Student: The target is a bacterial anaerobic benzoate catabolism transcriptional regulator: MSIESKSILDIFARNVKKRRNELGISQEKLAELSGLHRTYIGMIERSEKNITLLNIQKISKALNVEISTLLKEE

The starting binder is a nanobody: QLQLVESGGGLVQAGGSMRLSCAASGSVSTYFMGWHRQAPGKQRELVAAIVGDKTAYDDSVKGRFTISRDNTKNTVYLQMNSLKVEDTAVYYCARIDTRGSDFKKYWGQGTQVTVSS

Backbone model:
Amino acid sequence: MSIESKSILDIFARNVKKRRNELGISQEKLAELSGLHRTYIGMIERSEKNITLLNIQKISKALNVEISTLLKEE
Amino acid sequence: QLQLVESGGGLVQAGGSMRLSCAASGSVSTYFMGWHRQAPGKQRELVAAIVGDKTAYDDSVKGRFTISRDNTKNTVYLQMNSLKVEDTAVYYCARIDTRGSDFKKYWGQGTQVTVSS
Repeated sequence: MSIESKSILDIFARNVKKRRNELGISQEKLAELSGLHRTYIGMIERSEKNITLLNIQKISKALNVEISTLLKEE
Repeated sequence: QLQLVESGGGLVQAGGSMRLSCAASGSVSTYFMGWHRQAPGKQRELVAAIVGDKTAYDDSVKGRFTISRDNTKNTVYLQMNSLKVEDTAVYYCARIDTRGSDFKKYWGQGTQVTVSS
């Protein structure tokens, strides 16, 4: 049985939201810690933005996890 | 096992200042470090966080509180200025291990801060 229809943007969005909630921080606090705008964090968590590699790095540093962790499918 | 010990709390008049310290038995330099507080009857809430060279603050303390760390002393600080009665709480230091497969939070015992009018 194959797992269908997961885009890399959906995987990233889900992992970002999961790690943010584990830290107990809002999208606004993640924006502050990553140096990105709160609206952009919202778009990322809704899979609405084709994020750049450099912005992935900013988010990974703010969440204090490896980039690979945020891109890993379950 | 990592130990975190908070100090510097006490009684202070509104408008005053206080600095909290959190001495760690291990490194603070590459970790998500935070100060949380818990007022009577309330849930513990994040007040300030530091990771890498970035900080974030609860809206109620922005401009008044500053988190910092001294990696050579394995110590995290919270400088609290312009204190208000609403800041009265037990303040907890936390180290959050987010790398690897395990997510783990380490807490100190807390230090009481009481702000009187």

Where do they meet?

Tutor: All structures and binding effects here are computed, not measured. Numbering runs sequentially along each chain, without an antibody scheme. The nanobody covers the target's nonpolar L23, L33 and A62, bordered by R19, E22 and N64. Its framework residues D59 and K62 form salt bridges with target K29 and E32.

Student: Might a mutant with V51G in CDR2 and F103M in CDR3 bind more poorly?

Tutor: Yes, far poorer binding is expected. Binder V51 rests against target L33, A62 and N64, and F103 against target E22. The mutant has no reliable pose, but glycine would plausibly leave a gap where valine sits. The starting design remains the running best.

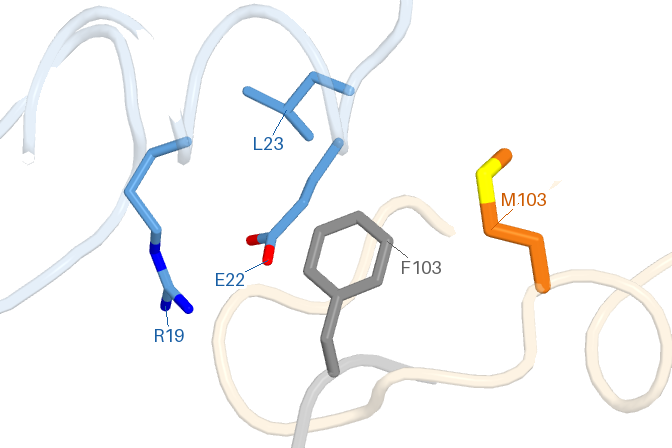
F103M is overlaid on the earlier pose near target R19, E22 and L23, with the old side chain gray, the new one orange and target residues blue. Here and below, any dashes link polar atoms that lie close in one sampled model; only those that persist from model to model count as bonds in the text.

Student: In which direction do V51W and K54D, both in CDR2, push binding?

Tutor: Steeply downward, by prediction. Both original side chains lie against target L33, and the mutant cannot be placed with confidence. Tryptophan may be too bulky, while aspartate lacks lysine's long hydrocarbon stem for packing against leucine.

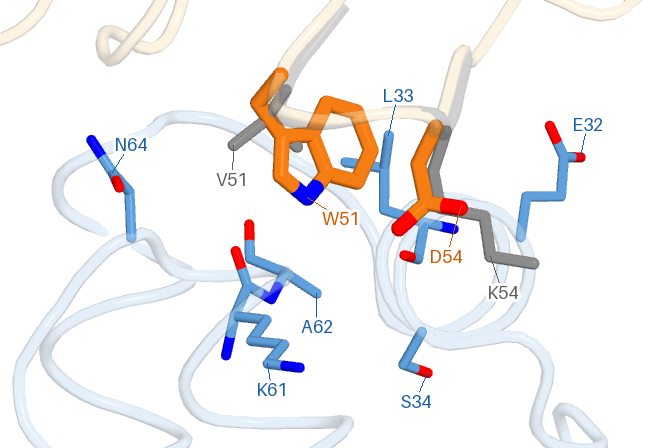
V51W and K54D are overlaid on the earlier pose near target E32, L33, A62 and N64.

Student: What is the impact of F32E in CDR1 with F103D?

Tutor: Predicted binding strength decreases greatly. Binder F32 covers target L23 and L33, and F103 meets target E22. The new contacts are uncertain, but one carboxylate among leucines and another beside a glutamate would probably both be costly.

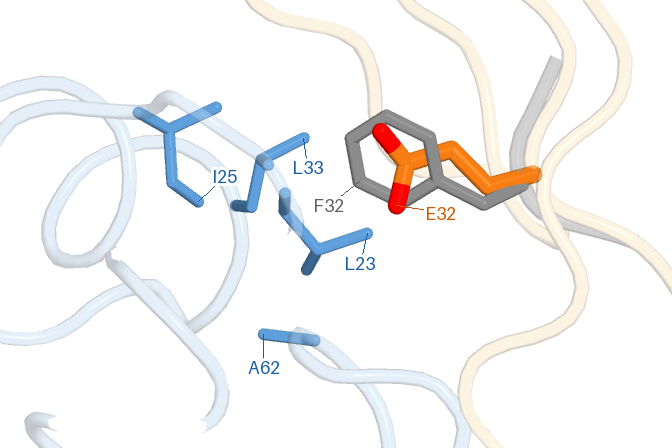
F32E is overlaid on the earlier pose beside target L23, I25, L33 and A62.

Student: Evaluate the effect of T98P, R99T and F103L, all in CDR3.

Tutor: Modelled affinity decreases. Proline touches target N64 but gives up threonine's hydrogen bonds to target R19 and N64 and its packing against L23. R99T loses contact with N64 and a salt bridge to target E66. L103 reaches target R19 and L23 as well as E22, apparently without repaying those losses.

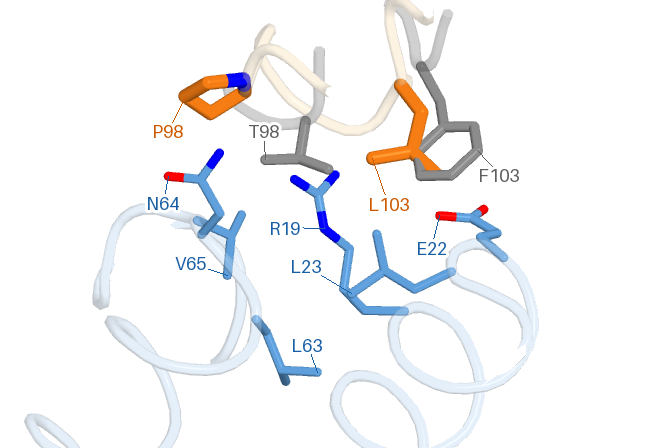
T98P and F103L are shown with target R19, E22, L23 and N64.

Student: Should F32I, Y57F and T98Y, one in each CDR, weaken binding?

Tutor: Yes, it is expected to be much weaker, with no dependable pose. Isoleucine may cover the target leucines less well than F32, and tyrosine may crowd the space T98 occupies. Binder Y57 bonds to target K29 through its backbone, which phenylalanine could in principle still do.

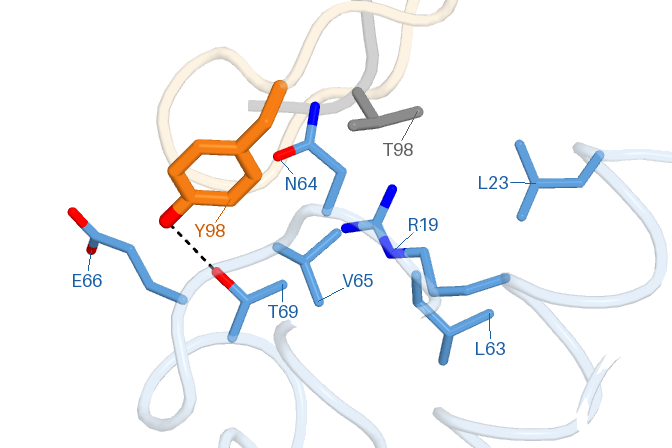
T98Y is shown with target R19, L23, N64 and E66.

Student: Which way do I96F, T98P and G100R in CDR3 push binding?

Tutor: Upward in the predictions, so this mutant becomes the running best. F96 keeps isoleucine's contact with target L23, perhaps covering it more fully. P98 again trades threonine's contacts for packing against target N64. R100, where glycine has no steady partner, leans on target K18 despite their like charges. Elsewhere, binder F32 gains packing and a backbone hydrogen bond with target N64, and binder D97 a backbone bond to target R19. The loop may be settling differently, but no single swap can take the credit.

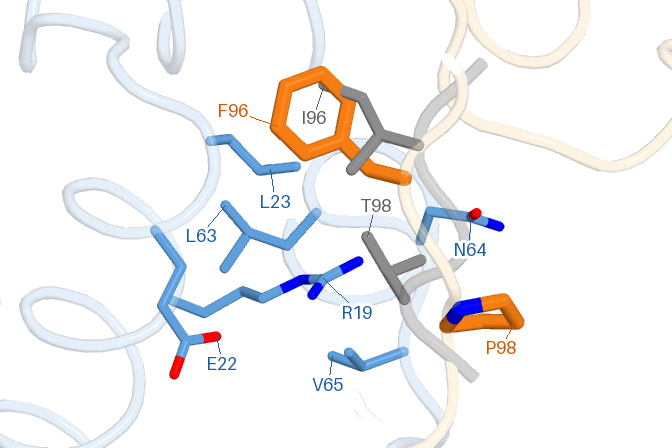
T98P and I96F are shown with target R19, L23 and N64.

Student: Identify the impact of adding K54V and T55Y in CDR2 and K105Y in CDR3.

Tutor: Computed binding strength falls sharply. In the running best, K54 lies on target L33, T55 grazes target E32 and L33, and K105 hydrogen-bonds to the backbone of target E22. The mutant's placement is unclear; its replacements may lack the flexible reach of the lysines.

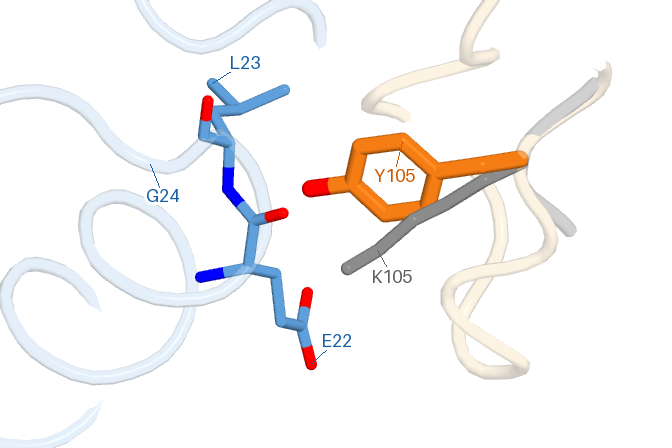
K105Y is overlaid on the earlier pose near target E22, L23 and G24.

Student: How do Y57H and F96T affect affinity?

Tutor: Predicted affinity decreases. H57 keeps the backbone bond to target K29 and T96 still meets target L23, so the contacts alone don't explain it. A small, polar threonine may shield that leucine less well than phenylalanine.

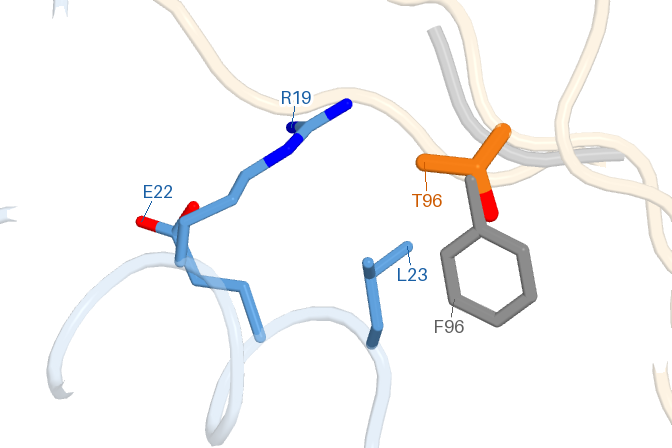
F96T is shown with target R19, E22 and L23.

Student: Might V51A, F103V and K105R bind more poorly together?

Tutor: Yes, far poorer binding is expected, and no trustworthy pose emerges. Alanine may underfill the space by target L33 and A62, and arginine may miss lysine's bond to target E22. The effect of valine at 103, also beside E22, cannot be separated out.

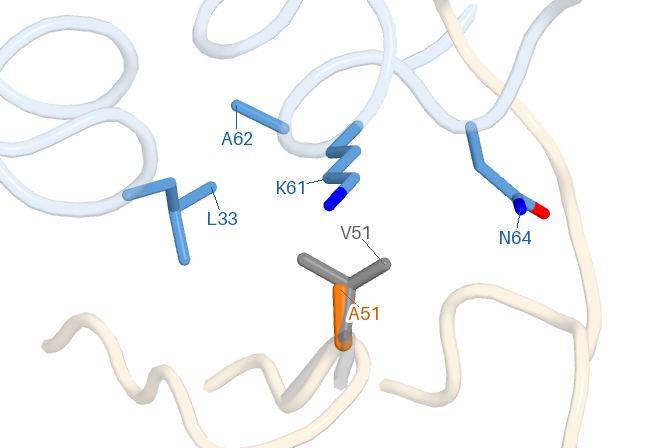
V51A is overlaid on the earlier pose near target L33, A62 and N64.

Student: In which direction do T55V and K105R move binding?

Tutor: Downward, as modelled. V55 only brushes target E32 and L33, as threonine does. R105 loses the bond to the backbone of target E22 and finds no lasting substitute. That seems the likelier cause: keeping a charge need not keep a hydrogen bond's geometry.

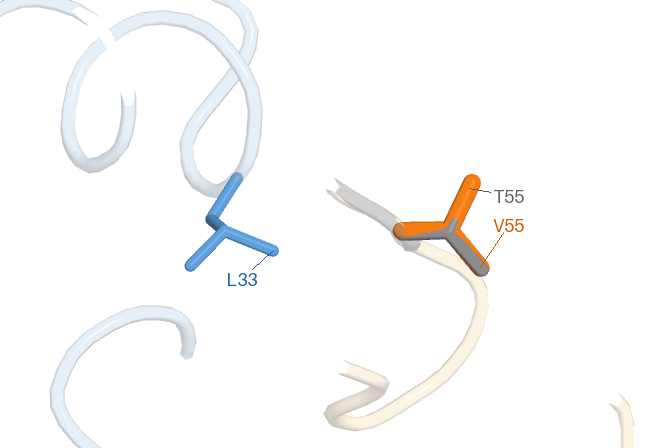
T55V is shown beside target L33.

Student: What do F32H in CDR1 and D97A in CDR3 do to binding strength?

Tutor: It is predicted to drop greatly, leaving the pose uncertain. In the running best, F32 touches target L23, I25, L33 and N64, a mostly greasy patch that probably suits polar histidine poorly. D97 bonds to target R19 through its backbone, so alanine might matter through loop shape.

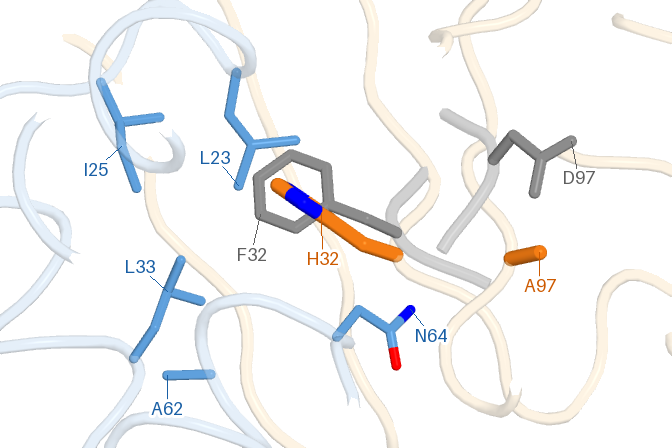
F32H and D97A are shown with target L23, I25, L33 and N64.

Student: Evaluate F32Y, F96L and F103Y together.

Tutor: Computed affinity decreases greatly, conservative though the swaps look. Without a reliable pose I can only infer why: Y32 may bury a hydroxyl in the nonpolar patch, L96 offers target L23 less surface, and Y103 adds bulk near target E22.

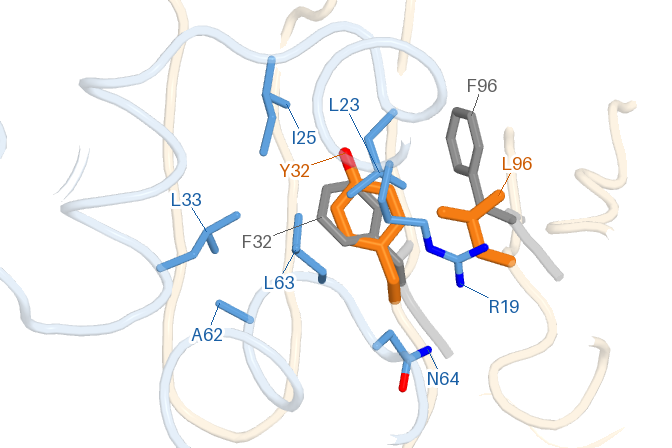
F32Y and F96L are shown with target L23, I25, L33 and A62.

Student: Would you expect poorer binding from F96W with R100Q?

Tutor: Yes, it should be far poorer, and the predicted placement is doubtful. Tryptophan may not fit where F96 meets target L23. Glutamine removes the like charge near target K18, but might also lose arginine's packing there.

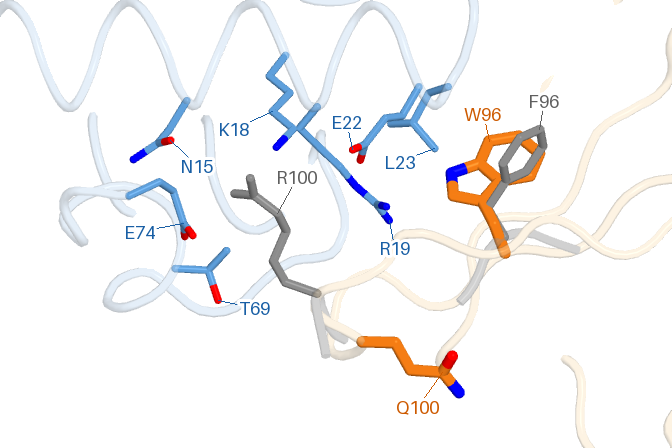
F96W and R100Q are overlaid on the earlier pose near target K18, R19 and L23.

Student: Where do Y31L and F32L in CDR1 send binding?

Tutor: Far downward, by prediction, with no clear pose. Binder Y31 only skims target N64, whereas F32 spans the nonpolar patch. Losing that flat ring is the more plausible cause, though this pair doesn't isolate it.

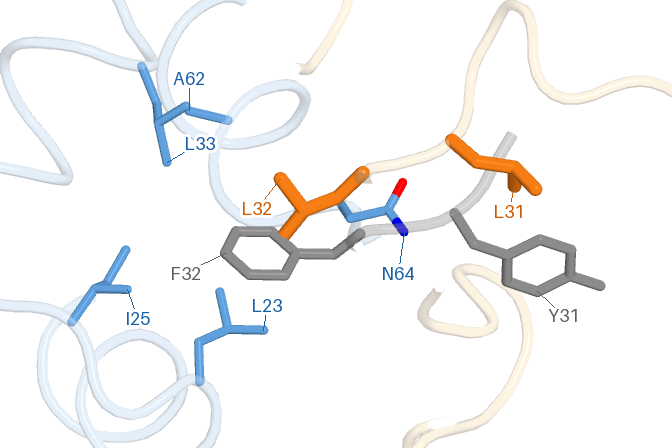
F32L and Y31L are shown with target L23, I25, L33 and N64.

Student: Identify the impact of V51T with F96Y.

Tutor: Modelled binding strength decreases sharply. T51 still meets target L33 and A62 but loses N64, and Y96 stays against target L23. That modest change hardly explains the drop. Each swap brings a hydroxyl toward nonpolar surface, where shedding its water may go unrewarded.

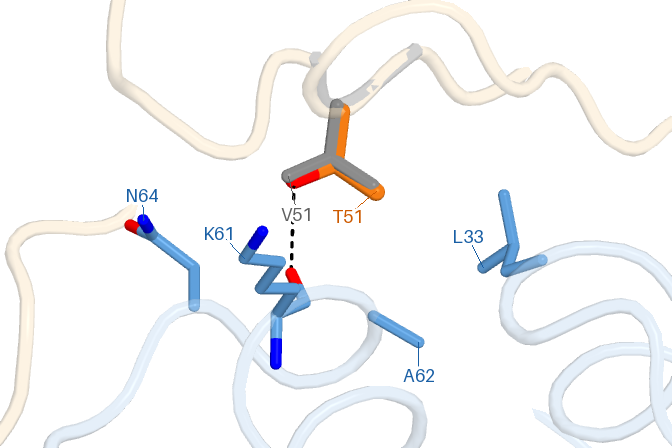
V51T is shown with target L33, A62 and N64.

Student: What is the effect of Y31A and R100S on affinity?

Tutor: A large decrease is predicted. A31 still skims target N64, while S100 loses arginine's contact with target K18. The backbone bonds from binder F32 to target N64 and binder D97 to target R19 also vanish, suggesting that the loops shift.

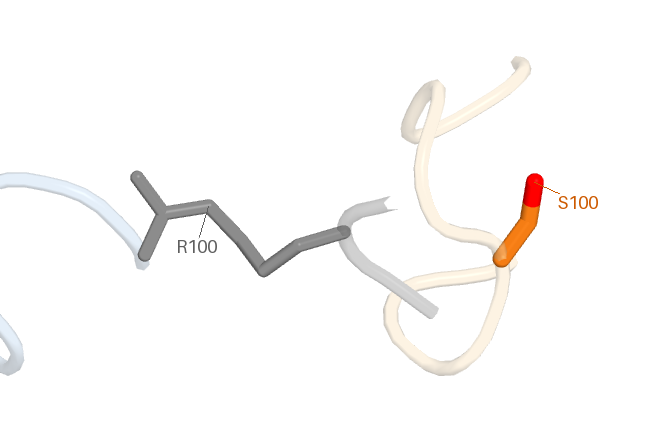
R100S is shown with the old binder overlaid on the new pose and no target residue near enough to draw.

Student: Might R100G with F103L bind more poorly?

Tutor: No, it is expected to bind better, and it becomes the running best. Where F103 meets only target E22, L103 also reaches R19 and L23. G100 gives up the like-charge contact with target K18 and makes a backbone bond to R19. Binder S101 and D102 gain backbone bonds to target K18 and R19 respectively. Glycine's flexibility may let the loop lie along this helix. The gains apparently outweigh D102 approaching the like-charged E22, F32 losing its hold on target N64, and D97 losing its bond to R19.

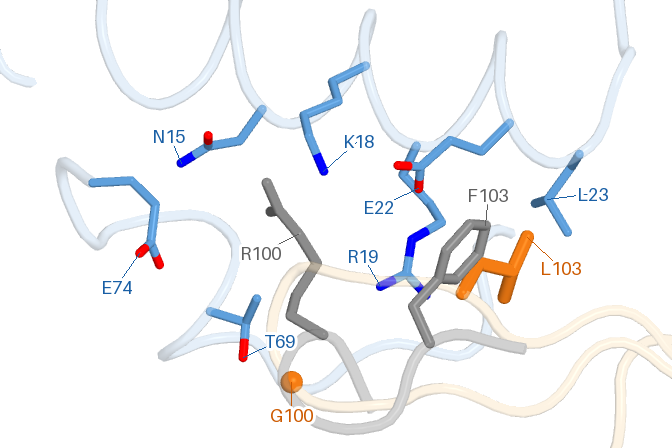
R100G and F103L are shown with target K18, R19, E22 and L23.

Student: In which direction do Y31H, T55Y and S101D, one per CDR, push binding?

Tutor: Strongly downward in the predictions. Binder positions 31 and 55 keep their glancing contacts. S101 has a backbone bond to target K18 and rests against target E74; D101 loses that bond and puts a negative charge near E74, although it gains a salt bridge to target K72. Binder L103 also leaves target R19. The new charge may draw the loop out of place.

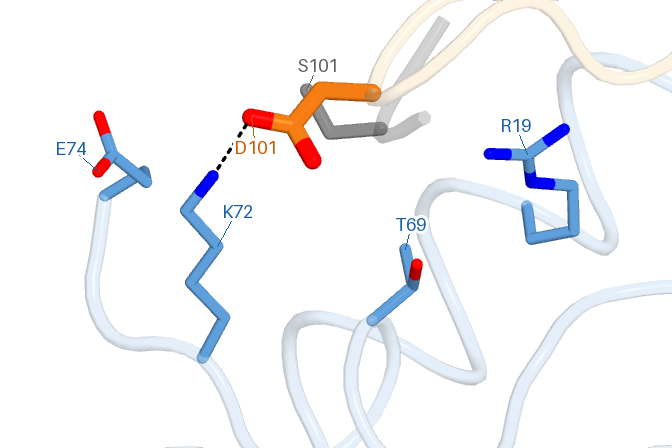
S101D is shown with target R19, T69, K72 and E74.

Student: What impact do D102S and L103V in CDR3 have?

Tutor: Predicted binding strength increases, making this the running best. S102 keeps the backbone bond to target R19, while shedding both a salt bridge with target K18 and a like-charge approach to target E22. V103 touches target R19, E22 and L23 just as leucine does. Relief of repulsion may outweigh the lost bridge, though valine could contribute too.

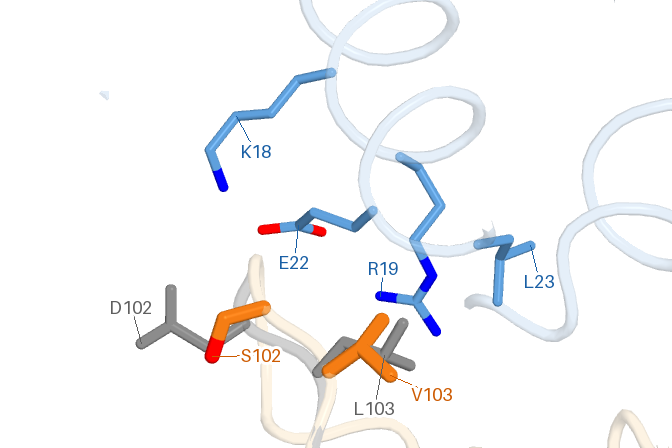
L103V and D102S are shown with target K18, R19, E22 and L23.

Student: Which design is best overall?

Tutor: That one, which is predicted to bind far better than the start. It carries I96F, T98P, D102S and F103V, with position 100 back to glycine: QLQLVESGGGLVQAGGSMRLSCAASGSVSTYFMGWHRQAPGKQRELVAAIVGDKTAYDDSVKGRFTISRDNTKNTVYLQMNSLKVEDTAVYYCARFDPRGSSVKKYWGQGTQVTVSS

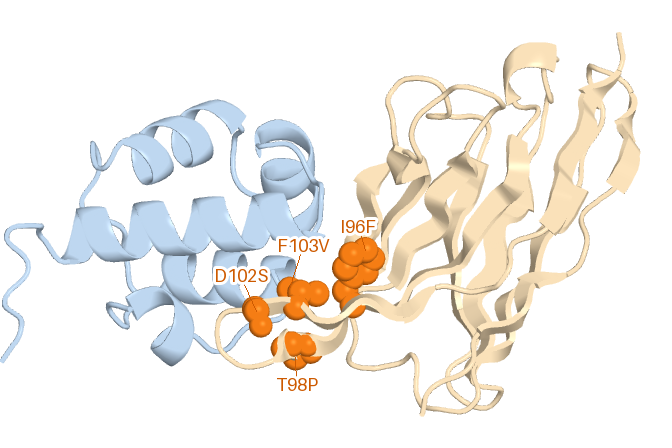
The final complex shows the target in pale blue and the binder in pale orange, with side chains that differ from the start as orange spheres.

Student: So what does this target want from a binder?

Tutor: The predictions favor closely fitted nonpolar side chains over target L23, I25, L33 and A62: phenylalanine at binder positions 32 and 96, and valine at 51. They favor a CDR3 with small, uncharged G100, S101 and S102 offering backbone bonds to target K18 and R19, followed by valine or leucine at 103. Around the edge, the best design keeps K54 and A56 against target L33, Y57's backbone bond to target K29, K105's bond to target E22, and the salt bridges of framework D59 and K62.

Because the swaps come in groups, the warnings are inferences. The predictions disfavor resizing or adding polarity at binder positions 32 and 51, replacing the phenylalanine at 96 or the lysine at 105, and placing acidic CDR3 residues near target E22 or E74, even when they bring a salt bridge.